Mutating a minibinder against a Phytoplasma Panacea domain protein

The starting design was a 65-residue minibinder that laid two helices, their connecting loop and its N-terminal tail against the antitoxin SocA-like Panacea domain-containing protein from Phytoplasma. Nothing here was measured experimentally: all structures and binding effects were predicted by computation.

Target sequence: MEQKNNNDEINVFDIAKYFLNKDSSINKTKLQKLLYYSQGYFLAKYNTVLFNETIEAWIYGPVIPVIYAEILFQETMKPNTNLNFDKSATNKNLTKEQKEILEQIYDEFYGLNSKELSKKTHEEDPWKTVYDPNKSWSECVITPKILYNYFSKRK

Starting binder sequence: QVFSRFFQPVKSIEDAEEAKKKMIEYYKERIANADDDDDELFNLPLDQFVKLIDRFFKRVLEALQ

Folding the sequences together gives this model.
């Protein structure tokens, strides 16, 4: 499957900003799941990635490691400040198609907490077929092909 | 390339080890004082967190070599 990324001008931090600007109550784990589903839904609808950053299968479900690391850095080195992704994001405008997917994701999942979302991802093939407790998480990559195959057959 | 911007002030192996130690110490204090169960990715068991930090800093140290 060829994944052509016509969205190479934006990155996952642009998407994270969109969700946090829409709802500042989203906790850090829920943010990871919303980003994960956004990528899956975008691949299913447009057959291209929303963002190029890697998704891995961790013990509590899918995670984007660069988002995790940036949050950890800010909490460690800039305590008592709000998360700010302006330096990591491209800050380019999202397209109508990108926004529609993000609104769909938010509307579908806003009522689930992070534990419910983590449980849901554990029950779905992308995490289940990739996660291996005997491997480093860096070896447990949830690829765009895996996401496309799973999410494109959903209704 | 995941952490190049995150660790731009880190210019030496010694700086990287100090930053790593600071992050592990911060995390220990965070889980000791945390009362938010909904944020389970930021309440990983300490041994899992240390492995993750070692991985992040391995990439930084390789870039410094």
């Amino acid at each position: 499957m060829e994944q052509k990324n016509n969205n190479d001008e934006i990155n996952v931090f642009d998407i994270a900003k969109y969700f946090l600007n829409k709802d500042s109550s989203i906790n850090k784990t829920k943010l990871q799941k919303l980003l994960y589903y956004s990528q899956g839904y975008f691949l299913a609808k447009y057959n291209t990635v929303l963002f190029n950053e890697t998704i891995e299968a961790w013990i509590y479900g899918p995670v984007i490691p660069v988002i995790y690391a940036e949050i950890l850095f800010q909490e460690t080195m800039k305590p008592n400040t709000n998360l700010n992704f302006d330096k990591s994001a491209t800050n380019k405008n999202l397209t109508k198609e990108q926004k529609e997917i993000l609104e769909q994701i938010y509307d579908e999942f806003y009522g689930l907490n992070s534990k419910e979302l983590s449980k849901k991802t554990h029950e779905e093939d992308p995490w289940k077929t990739v996660y291996d407790p005997n491997k480093s998480w860096s070896e447990c990559v949830i690829t765009p092909k895996i996401l496309y195959n799973y999410f494109s057959k959903r209704k | 390339q995941v952490f190049s911007r995150f660790f731009q002030p880190v210019k030496s192996i010694e700086d990287a080890e100090e930053a790593k130690k600071k992050m592990i110490e911060y995390y220990k204090e965070r889980i000791a004082n945390a009362d938010d169960d909904d944020d389970e990715l930021f309440n990983l068991p300490l041994d899992q967190f240390v492995k993750l930090i070692d991985r992040f800093f391995k990439r930084v140290l390789e870039a410094l070599q």

The binder's first helix rested on target L72, E75, T76 and M77, and its second faced an aromatic surface formed by target W58, Y68 and W137. Between them, an acidic loop ran past target K28 and K115 and tucked binder L41 against target Y60, V63 and Y68. Each variant was made from the best design so far and compared with it.

The first variant was D37G+D38E+L41M+R55Y. Binder D37 had no lasting contact, the D38 and L41 backbones had hydrogen-bonded to the target, and R55 had formed a salt bridge with target E56. The variant ranked far worse and could not be placed reliably. Disturbing the loop and the salt bridge together may have been too much.

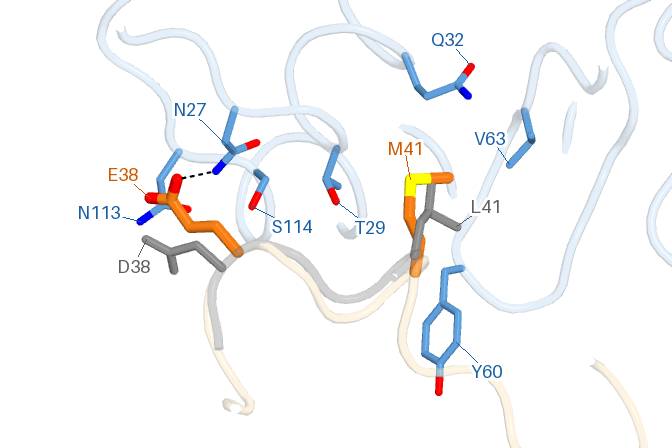
L41M and D38E near target N27, T29, Y60 and S114, with old side chains gray, new ones orange and target residues blue. Throughout, dashed lines are the polar contacts of just the one model drawn; the text counts only contacts that most of the models share.

In Y26D+P45F, the tyrosine had leaned on target E75 and T76, while the proline had no regular partner. The modelled interface deteriorated sharply, leaving no dependable pose. Aspartate might have repelled target E75, or losing proline might have loosened the loop.

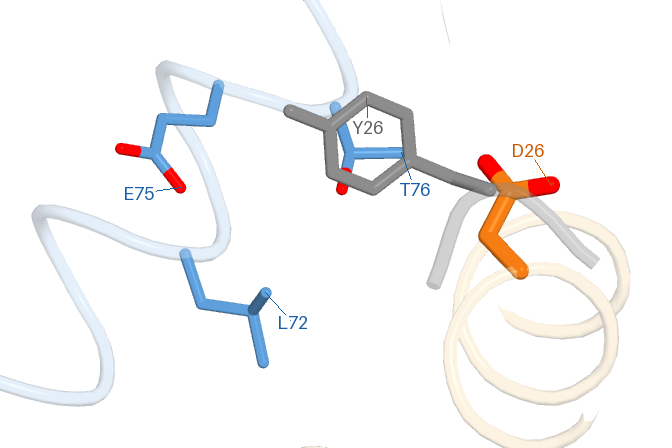
Y26D beside target L72, E75 and T76.

Next came V2L+M23Q+L41Y+F56L. Binder V2 had grazed target V66, M23 had touched target L72 and T76, and L41 and F56 had both met target Y68. This combination ranked far worse, with no trustworthy placement. Tyrosine may have crowded the leucine's site, although no mutation was isolated.

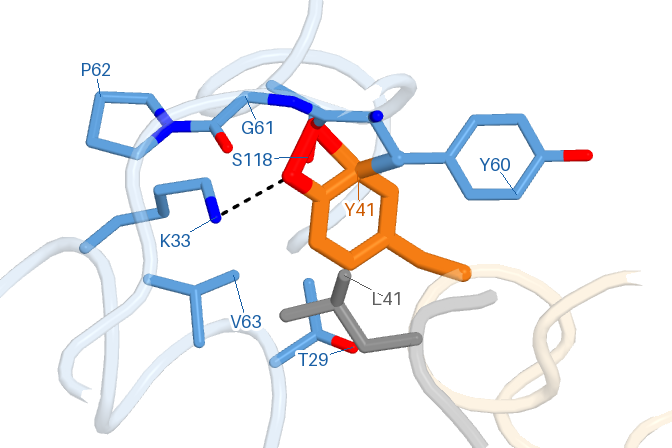
L41Y among target T29, Y60 and V63.

M23P+L41I revisited the methionine on target L72 and T76 and the leucine beside target Y60 and Y68. It ranked worse. P23 made no lasting contact, and I41 lost target Y60 and the backbone hydrogen bond to target Y68. Proline probably strained the helix, while isoleucine, which branches close to the backbone, may have shifted the loop.

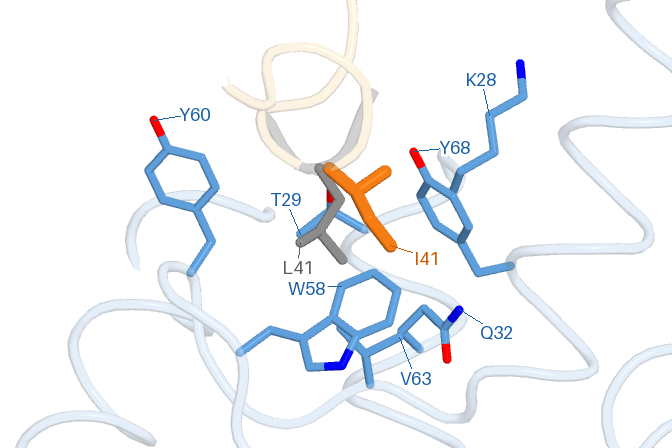
L41I with target Q32, Y60, V63 and Y68.

L52F changed a second-helix leucine that had contacted target W58 and Y68. The modelled interface improved, and this became the best design so far. F52 kept those partners and reached target P65, A69 and W137. Its broad ring likely filled this aromatic site more completely, outweighing a lost salt bridge between binder D39 and target K28.

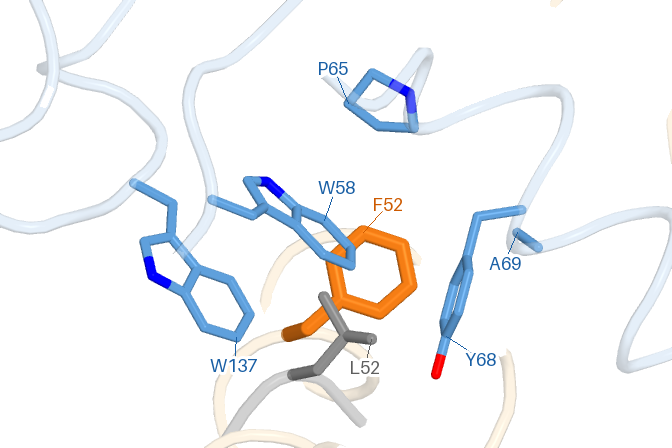
L52F among target W58, P65, Y68, A69 and W137.

F6E put an acid in the tail, where phenylalanine now lay against target F13 and V66. The ranking was essentially unchanged, and the mutation was not kept. E6 formed a salt bridge with target K78 but also approached target E70, so attraction and repulsion may have cancelled.

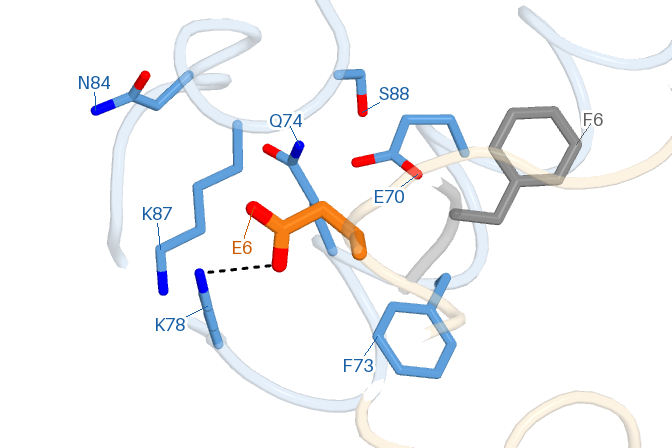
F6E near target E70, F73 and K78.

E40L replaced a loop glutamate that had touched target T29 and hydrogen-bonded to target S118. The variant ranked worse. Leucine contacted target T29 and Y60 but could not supply that bond, and its bulky hydrocarbon may have suited this partly polar site poorly.

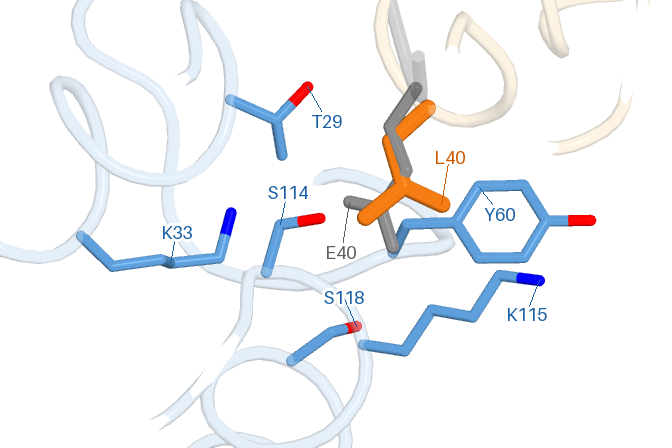
E40L beside target T29, Y60 and S118.

F7M+F52H altered two rings: F7 on target A69, E70 and F73, and F52 in the aromatic site. A large deterioration of the modelled interface followed. M7 only brushed target E70, and H52 retained just target W58 and W137. Reduced nonpolar burial at both positions was a plausible cause.

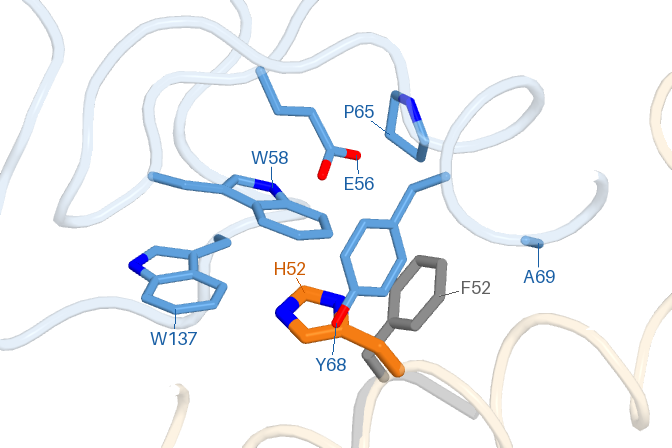
F52H with target W58, Y68 and W137.

F6L+E40P exchanged the ring on target F13 and V66 and the glutamate bonded to target S118. The pair ranked better and was carried forward. L6 held the same partners, P40 met target Y60, and binder L41 gained target W58 and V63. Proline may have shaped the loop favorably enough to offset the lost hydrogen bond, but either mutation could have supplied the gain.

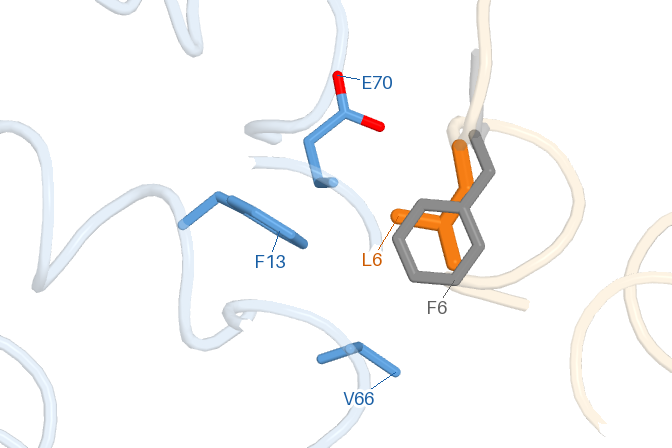
F6L near target F13, V66 and E70.

F3T+L6R+F7S+Q48H mainly concerned the tail, whose replaced residues had covered target F13, V66, A69, E70 and F73; binder Q48 had touched target W137. It ranked far worse. H48 kept its partner, but the mutated tail positions all lost steady contact, suggesting that the tail depended on nonpolar side chains.

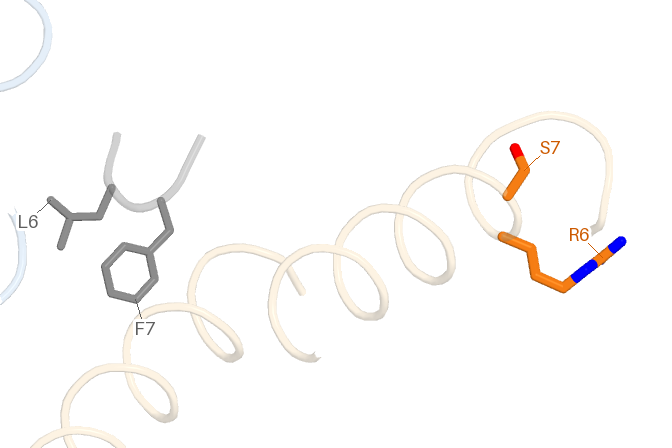
F7S and L6R, with the old binder laid onto the new pose and no target residue near enough to draw.

In M23E+F42I+L44V+F56L, the original residues had contacts including target L72, Y68, W137 and V66, respectively. The modelled interface deteriorated greatly, and no reliable arrangement emerged. Adding a charge while shrinking several hydrophobic side chains probably removed too much packing.

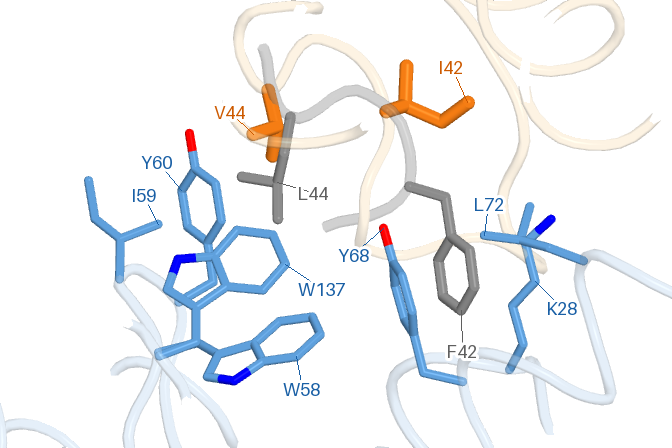
F42I and L44V, laid onto the earlier design's pose, near target K28, W58, Y68 and W137.

R5E reversed the charge of a tail residue that had lain along target S88, A89 and T90, hydrogen-bonding to the A89 backbone. It ranked worse. E5 made only a backbone hydrogen bond to target S88, likely because glutamate lacked arginine's reach and side-chain donors.

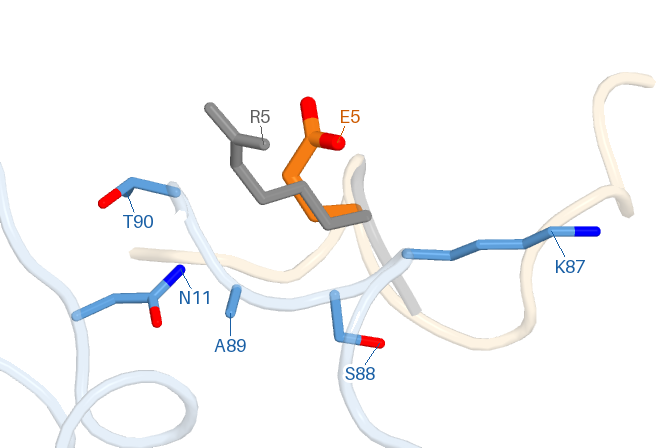
R5E beside target S88, A89 and T90.

K22T+Y27I+P40W+Q48V replaced residues touching target M77, L72, Y60 and W137, respectively. The variant ranked far worse, and its position on the target was uncertain. Tryptophan may have been too large for the loop, and beta-branched residues may have weakened the helices.

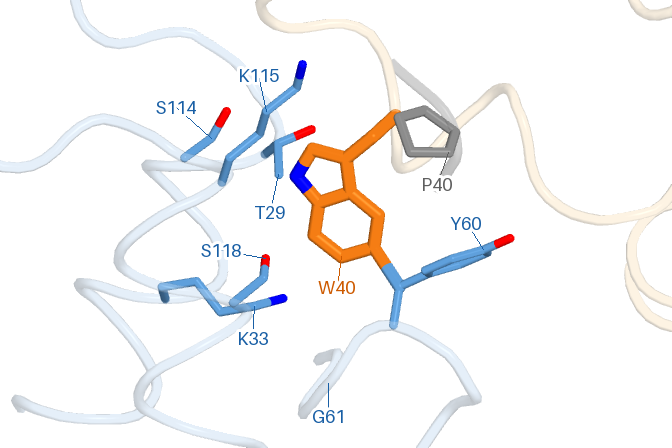
P40W near target T29, Y60 and K115.

L6Y+Y27F+F52H+R55L involved the tail's contact with target F13 and V66, the first helix's with target L72, the aromatic site and the salt bridge to target E56. Here the modelled interface deteriorated severely. Without a credible pose, contacts could not explain why, though histidine at binder position 52 had accompanied an earlier large loss.

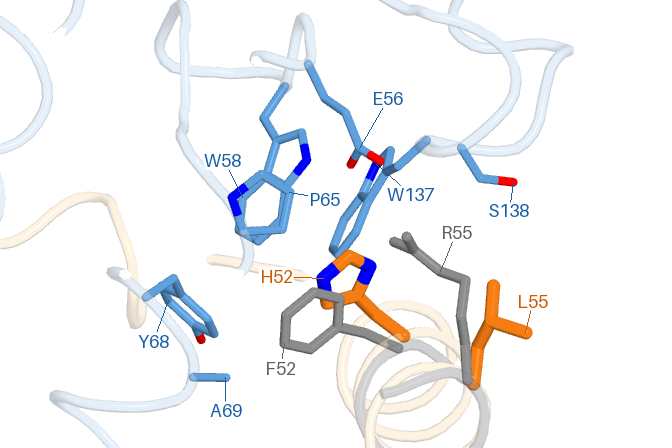
F52H and R55L with target E56, W58, Y68 and W137.

Before V2I+R5H+F7N+K22E, the respective residues had partners including target F13, A89, F73 and M77. This set ranked far worse. H5 hydrogen-bonded to target E70 and E22 stayed on target M77, but I2 and N7 lost their hold, and binder F3 and L6 left target V66. Much of the tail seemed to have peeled away.

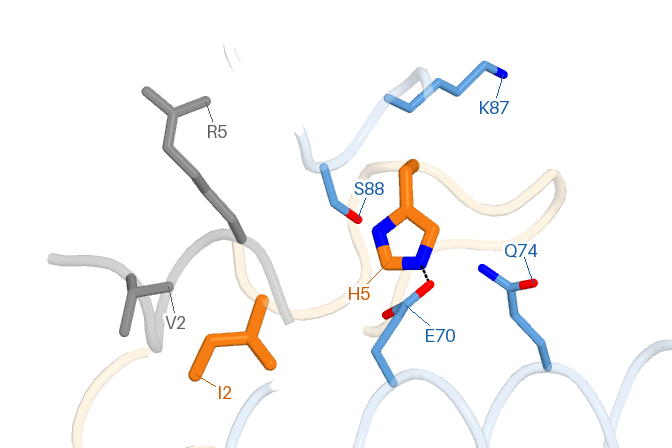
R5H and V2I, with the old binder laid onto the new pose, and target E70, Q74, K87 and S88.

L6G+F52Y removed the side chain on target F13 and V66 and added a hydroxyl to the ring in the aromatic site. The result ranked far worse. Y52 kept the ring's partners and hydrogen-bonded to the target P65 backbone, whereas G6 merely skimmed the surface. A looser tail seemed the likelier cause, although burying a hydroxyl could also have been costly.

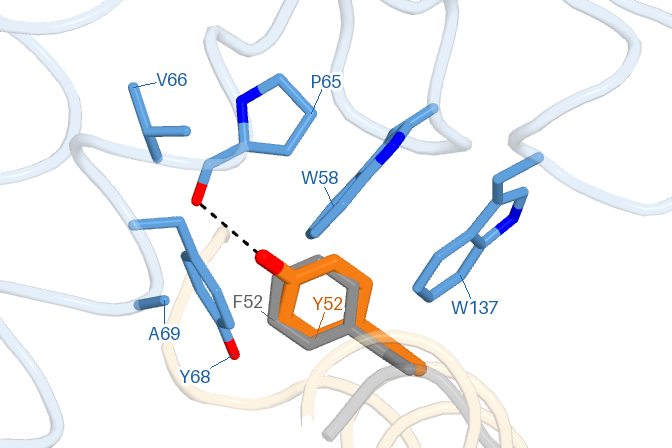
F52Y among target W58, P65, Y68 and W137.

Y26S+D38A+P40E+F42D spanned the first helix and loop. Binder Y26 had hydrogen-bonded to target E75, D38 had no stable partner, P40 had touched target Y60, and F42 had met target K28, Y68, I71 and L72. The modelled interface improved, and all four mutations were kept. D42 formed a salt bridge with target K28 despite lying near target E75, and the restored E40 contacted target Y60 and K115 and hydrogen-bonded to target S118. S26 touched target T76, while A38 grazed target K115. Placing acids near the lysines may have repaid the lost aromatic packing, but individual contributions were unresolved.

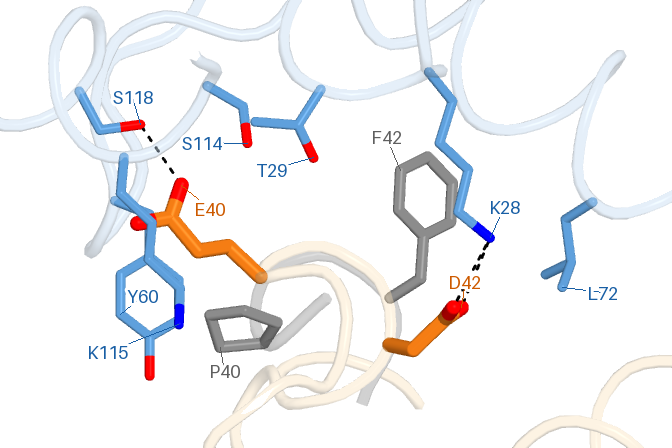
F42D and P40E with target K28, Y60, K115 and S118.

R5E was then made in this background, where arginine still touched target S88 and T90 and bonded to the target A89 backbone. It again ranked worse. E5 made only glancing contacts with target N11, K87 and S88, supporting the idea that arginine helped tether the tail.

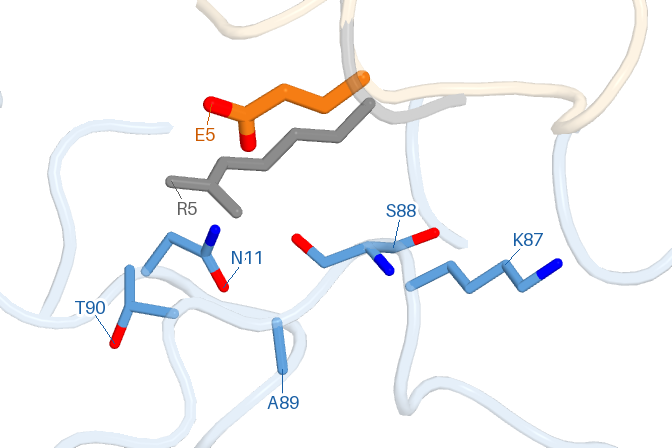
R5E near target N11, K87, S88 and A89.

The best design overall carried F6L+Y26S+D38A+F42D+L52F, with binder position 40 back at its original glutamate. It ranked far better than the start, and its interface was predicted with confidence.

Final binder sequence: QVFSRLFQPVKSIEDAEEAKKKMIESYKERIANADDDADELDNLPLDQFVKFIDRFFKRVLEALQ

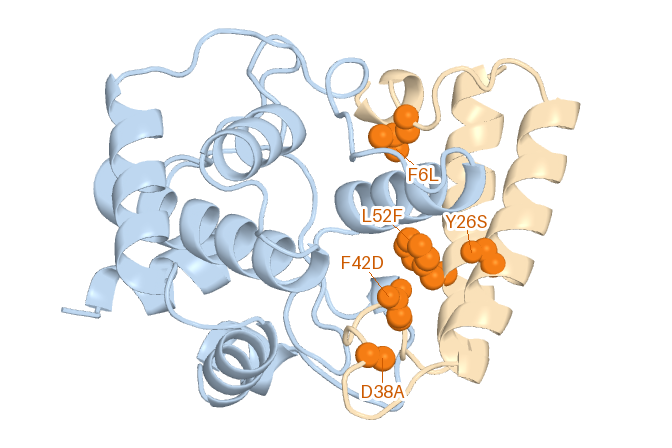
The final complex, with the target pale blue, the binder pale orange and side chains that differ from the start as orange spheres.

The predictions favored phenylalanine at binder position 52 against target W58, Y68 and W137, the only gain traced to a single mutation. They also favored a tail with nonpolar L6 and F7 over target F13, V66 and F73, and with R5 reaching the target A89 backbone. In the loop, acids at binder positions 40 and 42 suited target K115, S118 and K28, although proline was also accommodated at 40. Binder M23, L41, L44 and F56 supplied hydrophobic contacts and R55 paired with target E56, though these were only ever mutated in combinations. The clearest things to avoid were glutamate at binder position 5 and leucine at 40, along with combinations that stripped the tail's nonpolar side chains, replaced L41 or put a more polar ring at 52.